# Tuning a minibinder against an AraC/XylS-type helix-turn-helix protein

The target, from an HTH araC/xylS-type domain-containing protein of Paenibacillus xylanivorans: MQYYIRDHYPEPNLSLELVSNSAGLSSSYLGKLFKGSTGQSFSEYLNHTRLEMARELLLTTKDTAAKISETVGMYNITYFSTLFKKKYGASPSAYREQASIRGVEDDLFNGNQKSEGIGDNAD

The starting binder, 79 residues long: MSSERTKRFLRKIRRLREKIKQAKTPKDKIKYVAEIFMAILPYEMRPPDNHPKVQRIRKRYIREIFKKILKFLEEEAEE

Predicted structure:
Amino acid sequence: MQYYIRDHYPEPNLSLELVSNSAGLSSSYLGKLFKGSTGQSFSEYLNHTRLEMARELLLTTKDTAAKISETVGMYNITYFSTLFKKKYGASPSAYREQASIRGVEDDLFNGNQKSEGIGDNAD
Amino acid sequence: MSSERTKRFLRKIRRLREKIKQAKTPKDKIKYVAEIFMAILPYEMRPPDNHPKVQRIRKRYIREIFKKILKFLEEEAEE
């Protein structure tokens, strides 16, 4: 019964609760210690790290933003996209497109989604 | 990927708890508390195995946070 939960707990700071129960330190104490030491909350630090990993995957793979967010442990694609845009100035798809255009003239094919005739540029 | 990863994690945490309880100096206690976070972060971050650059990013962040926590705790102990 107690192991009906999979390997992952639903929230990013659940491991702090596991540590609290095992080490006798409150999860609130551990969280405050982490923030005092780093200037960021535990969840902010995890998210920033995951976003940098996602950025690298966007630039080095063809995986969708949804698959990449899942791969780095961010299972809410809307939240992932919001945080990614806040950190890097563009949505994941726009970021990848901008890097591709800037990187090479291999985009000379003009099959770009930036053509005015498409009408869908919200991805 | 059931509870085995979690059992290994908890076993490490319990070992660190014992080291904290048996620590003879404030410096050793601080070191072991910082090591708790060194165990937590890999447990929470699982990058894809086939992406060496992503693995390096993860390791860099883990190393950086260990240094920051240790420095903060050492400064706190000096006061």

The site is mostly helical. The binder's first helix lies against target Leu18 and Val19, its second covers hydrophobic residues including target Phe34 and Phe42, and its third runs from target Leu57 past Glu52 to Leu33. All structures and binding outcomes here are computed predictions, not assay measurements. Mutations always refer to the binder.

## Trial 1

Binder Ile69, in the third helix, rests against target Phe34 and Ser37. What does the smaller, more polar side chain of Ile69Thr do?

Result: The variant comes out level with the start in the prediction and is not kept. Thr69 only grazes target Ser37, which suggests that close packing here is dispensable.

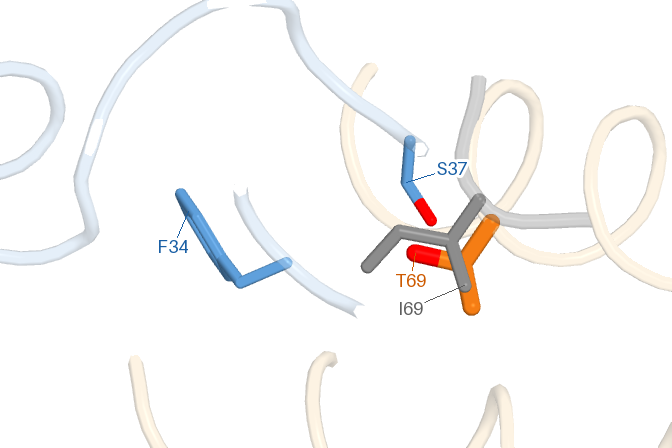
Ile69Thr beside target Phe34 and Ser37, with the old side chain gray, the new one orange and target residues blue. Throughout, dashed lines are the polar contacts of just the one model drawn; the text counts only contacts that most of the models share.

## Trial 2

Binder Glu4 has no lasting target contact, Val54 meets target Met53, Glu56 and Leu57, and Ile69 meets target Phe34 and Ser37. How does Glu4Pro + Val54Leu + Ile69Val fare?

Result: It comes out ahead in the prediction, and all three mutations are carried forward. Pro4 stays off the interface, Leu54 keeps the same partners, and Val69 touches target Leu33 and Ser37. The longer leucine may fill its patch better, but no mutation can be credited alone.

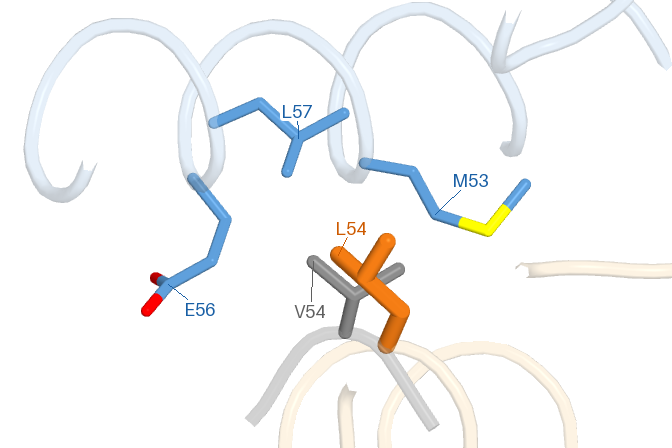
Val54Leu with target Met53, Glu56 and Leu57.

## Trial 3

In the binder's third helix, Arg60 forms a salt bridge with target Glu52, Glu64 brushes target Tyr45, and Val69 touches target Leu33 and Ser37. What follows from Arg60Ile + Glu64Gly + Val69Ile?

Result: The prediction puts it level with the best design so far, which stays. The salt bridge disappears, so it seems inessential, unless other changes offset its loss.

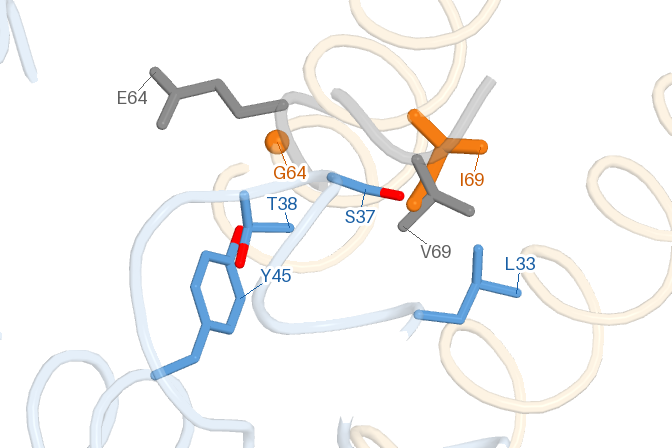
Val69Ile and Glu64Gly with target Leu33, Ser37, Thr38 and Tyr45.

## Trial 4

Binder Tyr61 lies against target Tyr45, Thr49 and Glu52, with hydrogen bonds to the first and last. How does Tyr61Glu, trading a ring for an acid, compare?

Result: This mutation comes out ahead in the prediction and is kept. Glu61 hydrogen-bonds to target Tyr45 and still contacts it and target Thr49. A carboxylate is a good acceptor for a tyrosine hydroxyl, which may outweigh the like charge of nearby target Glu52.

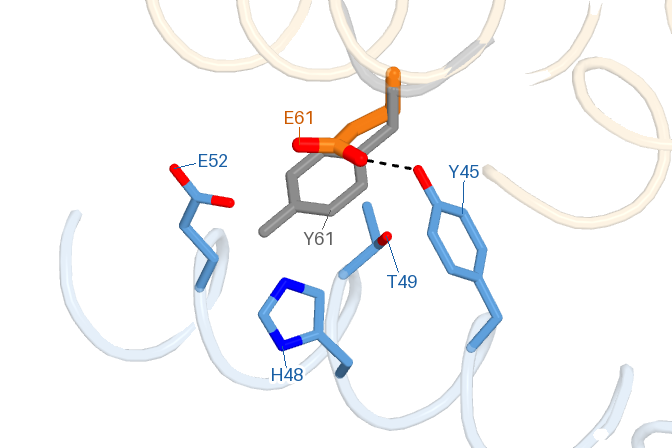
Tyr61Glu with target Tyr45, His48, Thr49 and Glu52.

## Trial 5

Binder Met45, in the loop after the second helix, contacts target Leu46 and Thr49. Does Met45Leu make a difference?

Result: Leucine comes out ahead in the prediction and joins the best design so far. Its partners are unchanged, while binder Ile13 gains target Ala23 and binder Arg14 hydrogen-bonds to the backbone of target Ser22. Being less flexible than methionine, leucine may seat the binder more steadily.

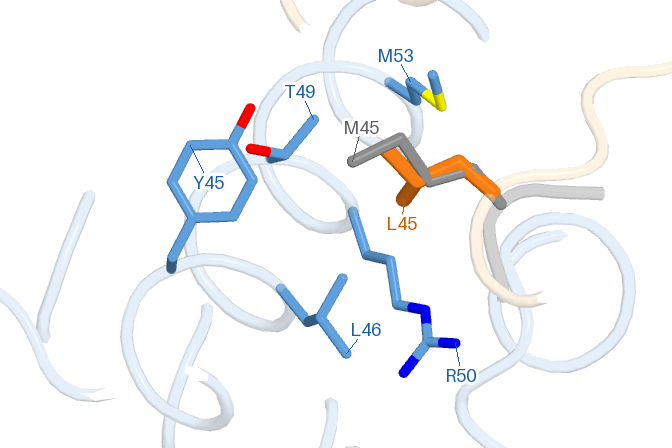
Met45Leu with target Leu46, Thr49 and their neighbours.

## Trial 6

Binder Tyr43, late in the second helix, leans on target Ser15 and Leu18. What happens with Tyr43His?

Result: In the prediction it comes out behind, so tyrosine stays. His43 hydrogen-bonds to target Ser15 but leaves target Leu18, and the first-helix contacts gained in trial 5 vanish. The new bond apparently cannot replace the larger ring's packing.

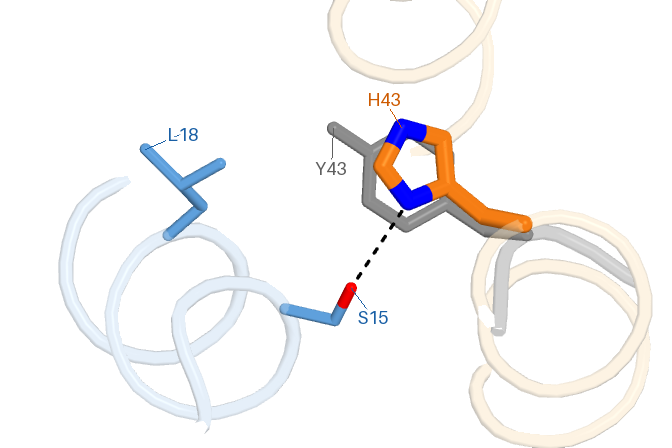
Tyr43His with target Ser15 and Leu18.

## Trial 7

Binder Glu44 hydrogen-bonds to the side chain and backbone of target Ser15, forms a salt bridge with target Arg50, and touches target Phe42 and Leu46. Binder Arg58 grazes target Met53, and Glu61 bonds to target Tyr45. Where does Glu44Asp + Arg58Tyr + Glu61Leu land?

Result: It comes out far behind in the prediction and is dropped. Asp44 loses the salt bridge and the bond to target Ser15's backbone, Tyr58 has no stable partner, and Leu61 trades target Tyr45 for Thr49. Aspartate may be too short, though the other mutations could share the blame.

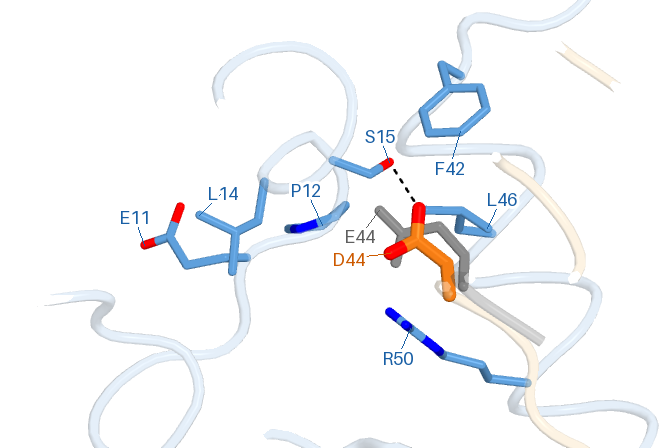
Glu44Asp with target Ser15, Phe42, Leu46 and Arg50.

## Trial 8

Binder Lys53, early in the third helix, forms a salt bridge with target Glu56. How does Lys53Thr do?

Result: The two designs come out even in the prediction, and lysine stays. Thr53 still touches target Glu56 without the charge pair, which probably adds little, as is common for exposed salt bridges.

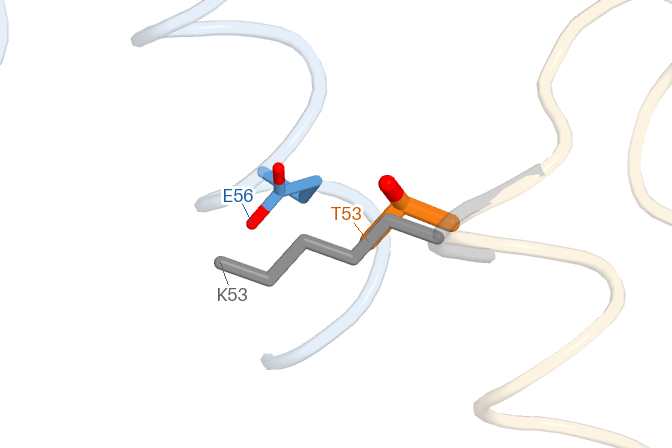
Lys53Thr with target Glu56.

## Trial 9

Binder Val33, in the second helix, just reaches target Tyr29 and Leu33. What does the extra carbon of Val33Ile bring?

Result: The prediction is essentially a tie, and valine remains. Ile33 touches the same residues just as lightly, so the added bulk seems to go unused.

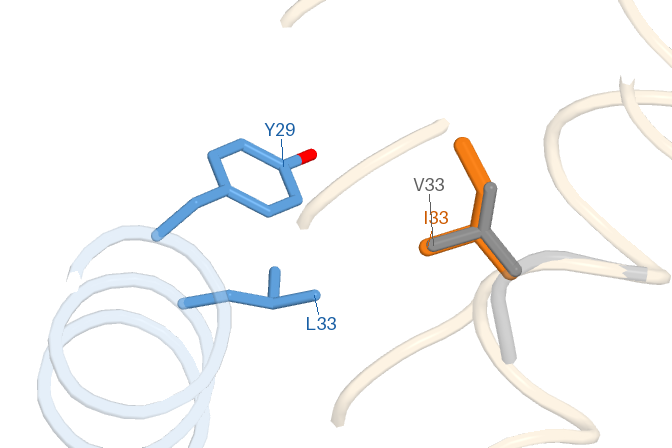
Val33Ile with target Tyr29 and Leu33.

## Trial 10

Binder Phe37 sits among target Leu30, Leu33 and Phe34. Binder Tyr43 meets target Ser15 and Leu18, and Leu54 meets target Met53, Glu56 and Leu57. What of Phe37Ile + Tyr43Trp + Leu54Glu?

Result: This set comes out far behind in the prediction and is discarded. The binder cannot be placed reliably, so its contacts are unknown. Losing an aromatic anchor, enlarging a ring or putting an acid beside target Glu56 could each contribute.

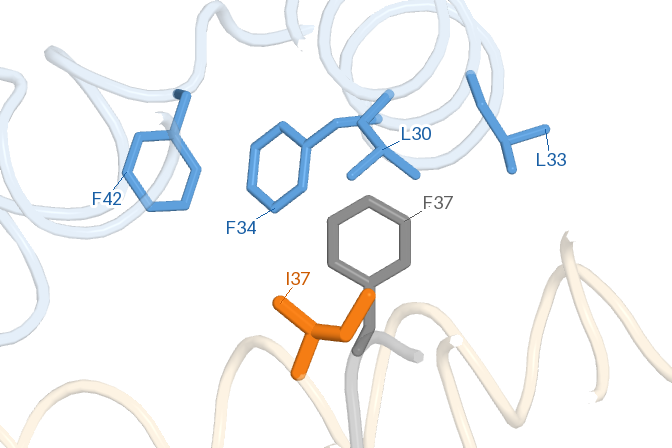
Phe37Ile with target Leu30, Leu33, Phe34 and Phe42.

## Trial 11

Binder Met1 has no regular partner, Glu44 links target Ser15 and Arg50, and Phe72 covers target Leu33, Gly36 and Ser37. How does Met1Leu + Glu44His + Phe72Ile compare?

Result: The variant comes out far behind in the prediction and is not kept. No dependable arrangement of the complex emerges to explain why. Histidine probably cannot reproduce glutamate's bonds, but the lost ring at binder position 72 may matter too.

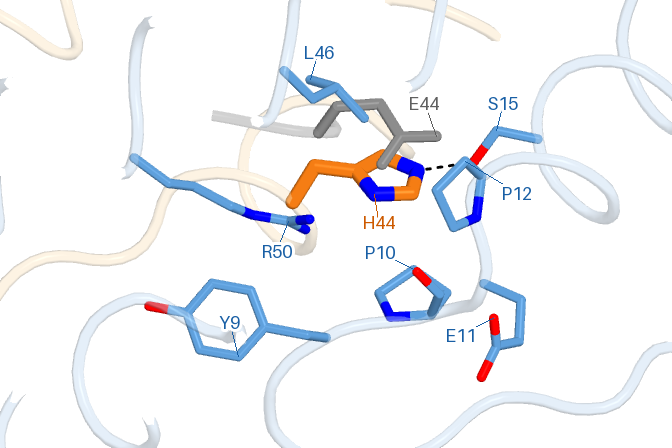
Glu44His with target Ser15, Leu46, Arg50 and nearby residues.

## Trial 12

Binder Ser2, near the chain's start, makes no persistent contact. What does Ser2Tyr change?

Result: It comes out level in the prediction and is set aside. Yet Tyr2 reaches target Arg6 and Leu18 and hydrogen-bonds to target Ser22. Contacts from a flexible tail may only repay the cost of ordering it.

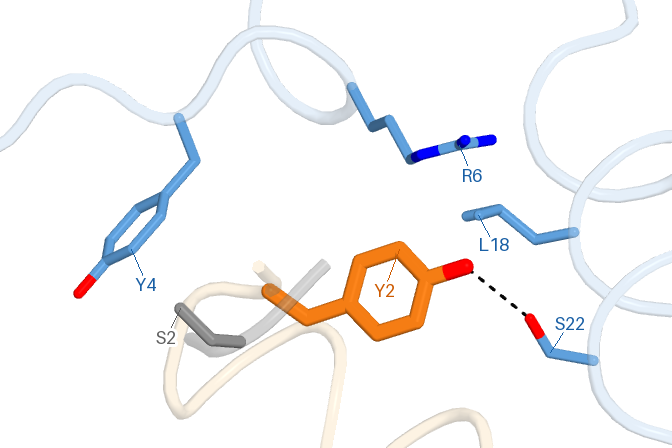
Ser2Tyr with target Tyr4, Arg6, Leu18 and Ser22.

## Trial 13

Binder Ile40, in the second helix, nestles against target Val19 and Phe42. What is the effect of Ile40Ala?

Result: Alanine comes out behind in the prediction, and isoleucine stays. Ala40 merely skims target Ser15 and Phe42, probably leaving hydrophobic space unfilled.

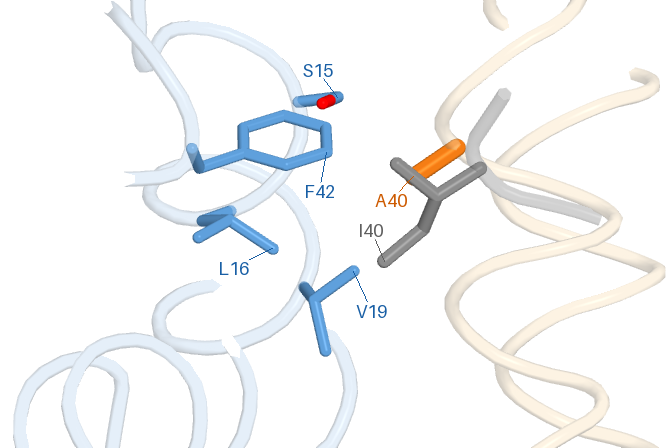
Ile40Ala with target Ser15, Leu16, Val19 and Phe42.

## Trial 14

Ile40Val removes just one carbon from the same side chain facing target Val19 and Phe42. How does it fare?

Result: The prediction places it far behind the best design so far, and it is dropped. Val40 touches target Leu16 and Phe42 but loses Val19, and the first helix loses contacts with target Ser22 and Ala23. The contacts do not clearly explain why valine costs more than alanine.

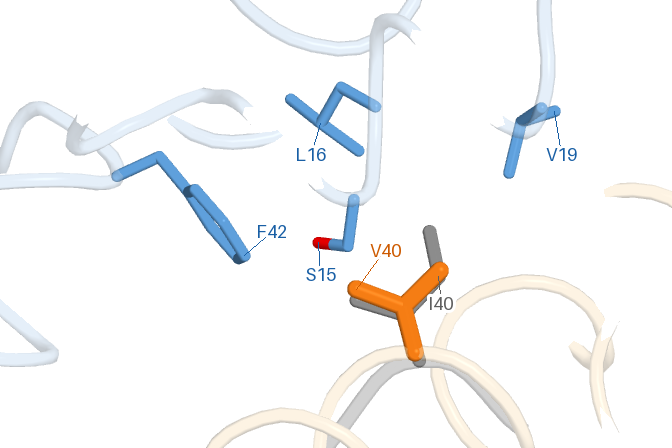
Ile40Val with target Ser15, Leu16, Val19 and Phe42.

## Trial 15

Binder Glu44 bonds to target Ser15 and Arg50, Lys68 brushes target Ser37 and Thr38, and terminal Glu79 has no fixed partner. What does Glu44Ala + Lys68Ala + Glu79Gln do?

Result: It comes out far behind in the prediction and is not carried forward. Ala44 keeps target Leu46 and a backbone hydrogen bond with target Arg50, but loses the salt bridge and the bonds to target Ser15. That loss is the likeliest cause, though it is not tested alone.

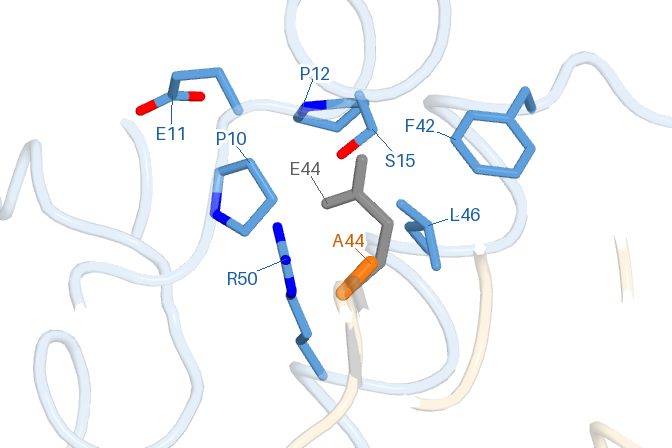
Glu44Ala with target Ser15, Phe42, Leu46 and Arg50.

## Trial 16

Ile40Trp puts a large ring where binder Ile40 meets target Val19 and Phe42. What is the outcome?

Result: Tryptophan comes out far behind in the prediction and is rejected. It keeps both partners, adds target Leu16 and hydrogen-bonds to target Ser15, but binder Phe9, Leu10 and Ile13 lose earlier contacts. Its bulk probably shifts the first helix. Since smaller residues also fall behind, this position seems to need a particular shape.

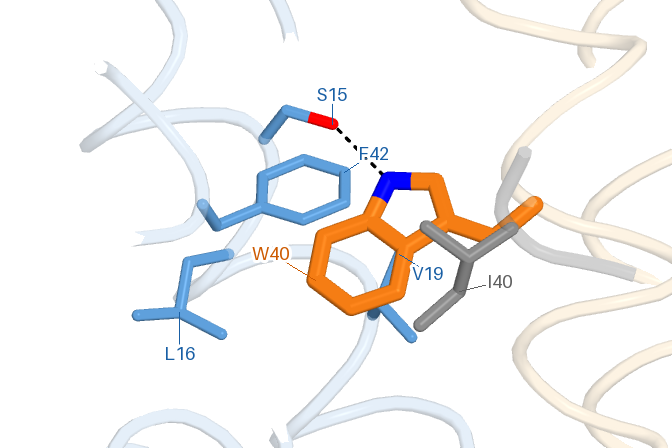
Ile40Trp with target Ser15, Leu16, Val19 and Phe42.

## What this target wants from a binder

The overall best is the design from trial 5, carrying Glu4Pro + Met45Leu + Val54Leu + Tyr61Glu + Ile69Val. It comes out far ahead of the start in the prediction, with a confidently modelled interface.

Its sequence: MSSPRTKRFLRKIRRLREKIKQAKTPKDKIKYVAEIFMAILPYELRPPDNHPKLQRIRKREIREIFKKVLKFLEEEAEE

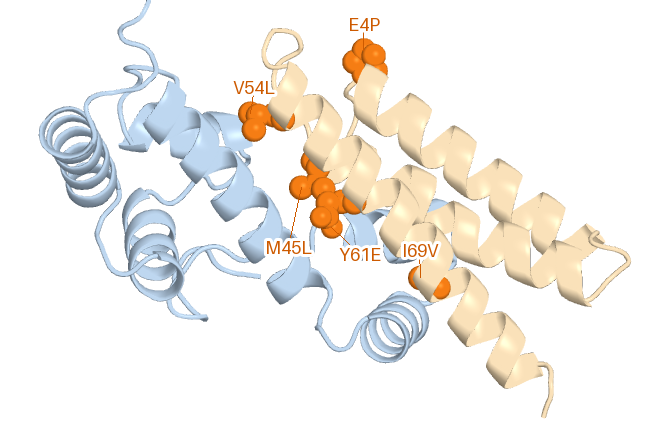
The final complex, with the target pale blue, the binder pale orange and side chains that differ from the start as orange spheres.

The predictions favor a closely fitted hydrophobic centre: binder Ile40 against target Val19 and Phe42, Tyr43 against target Leu18, and Leu45 against target Leu46 and Thr49. Binder Phe37, Leu54 and Phe72 extend this surface, though they are changed only in combinations.

They also favor two binder glutamates: Glu61, bonding to target Tyr45, and probably Glu44, spanning target Ser15 and Arg50. Every variant lacking Glu44 falls far behind, although each has other mutations too.

On the binder, the predictions argue against shrinking or enlarging Ile40, putting histidine at position 43, or giving up the length and charge of Glu44. The salt bridges from positions 53 and 60 appear optional, and the changes tried alone at positions 2, 33 and 69 leave predicted binding about the same.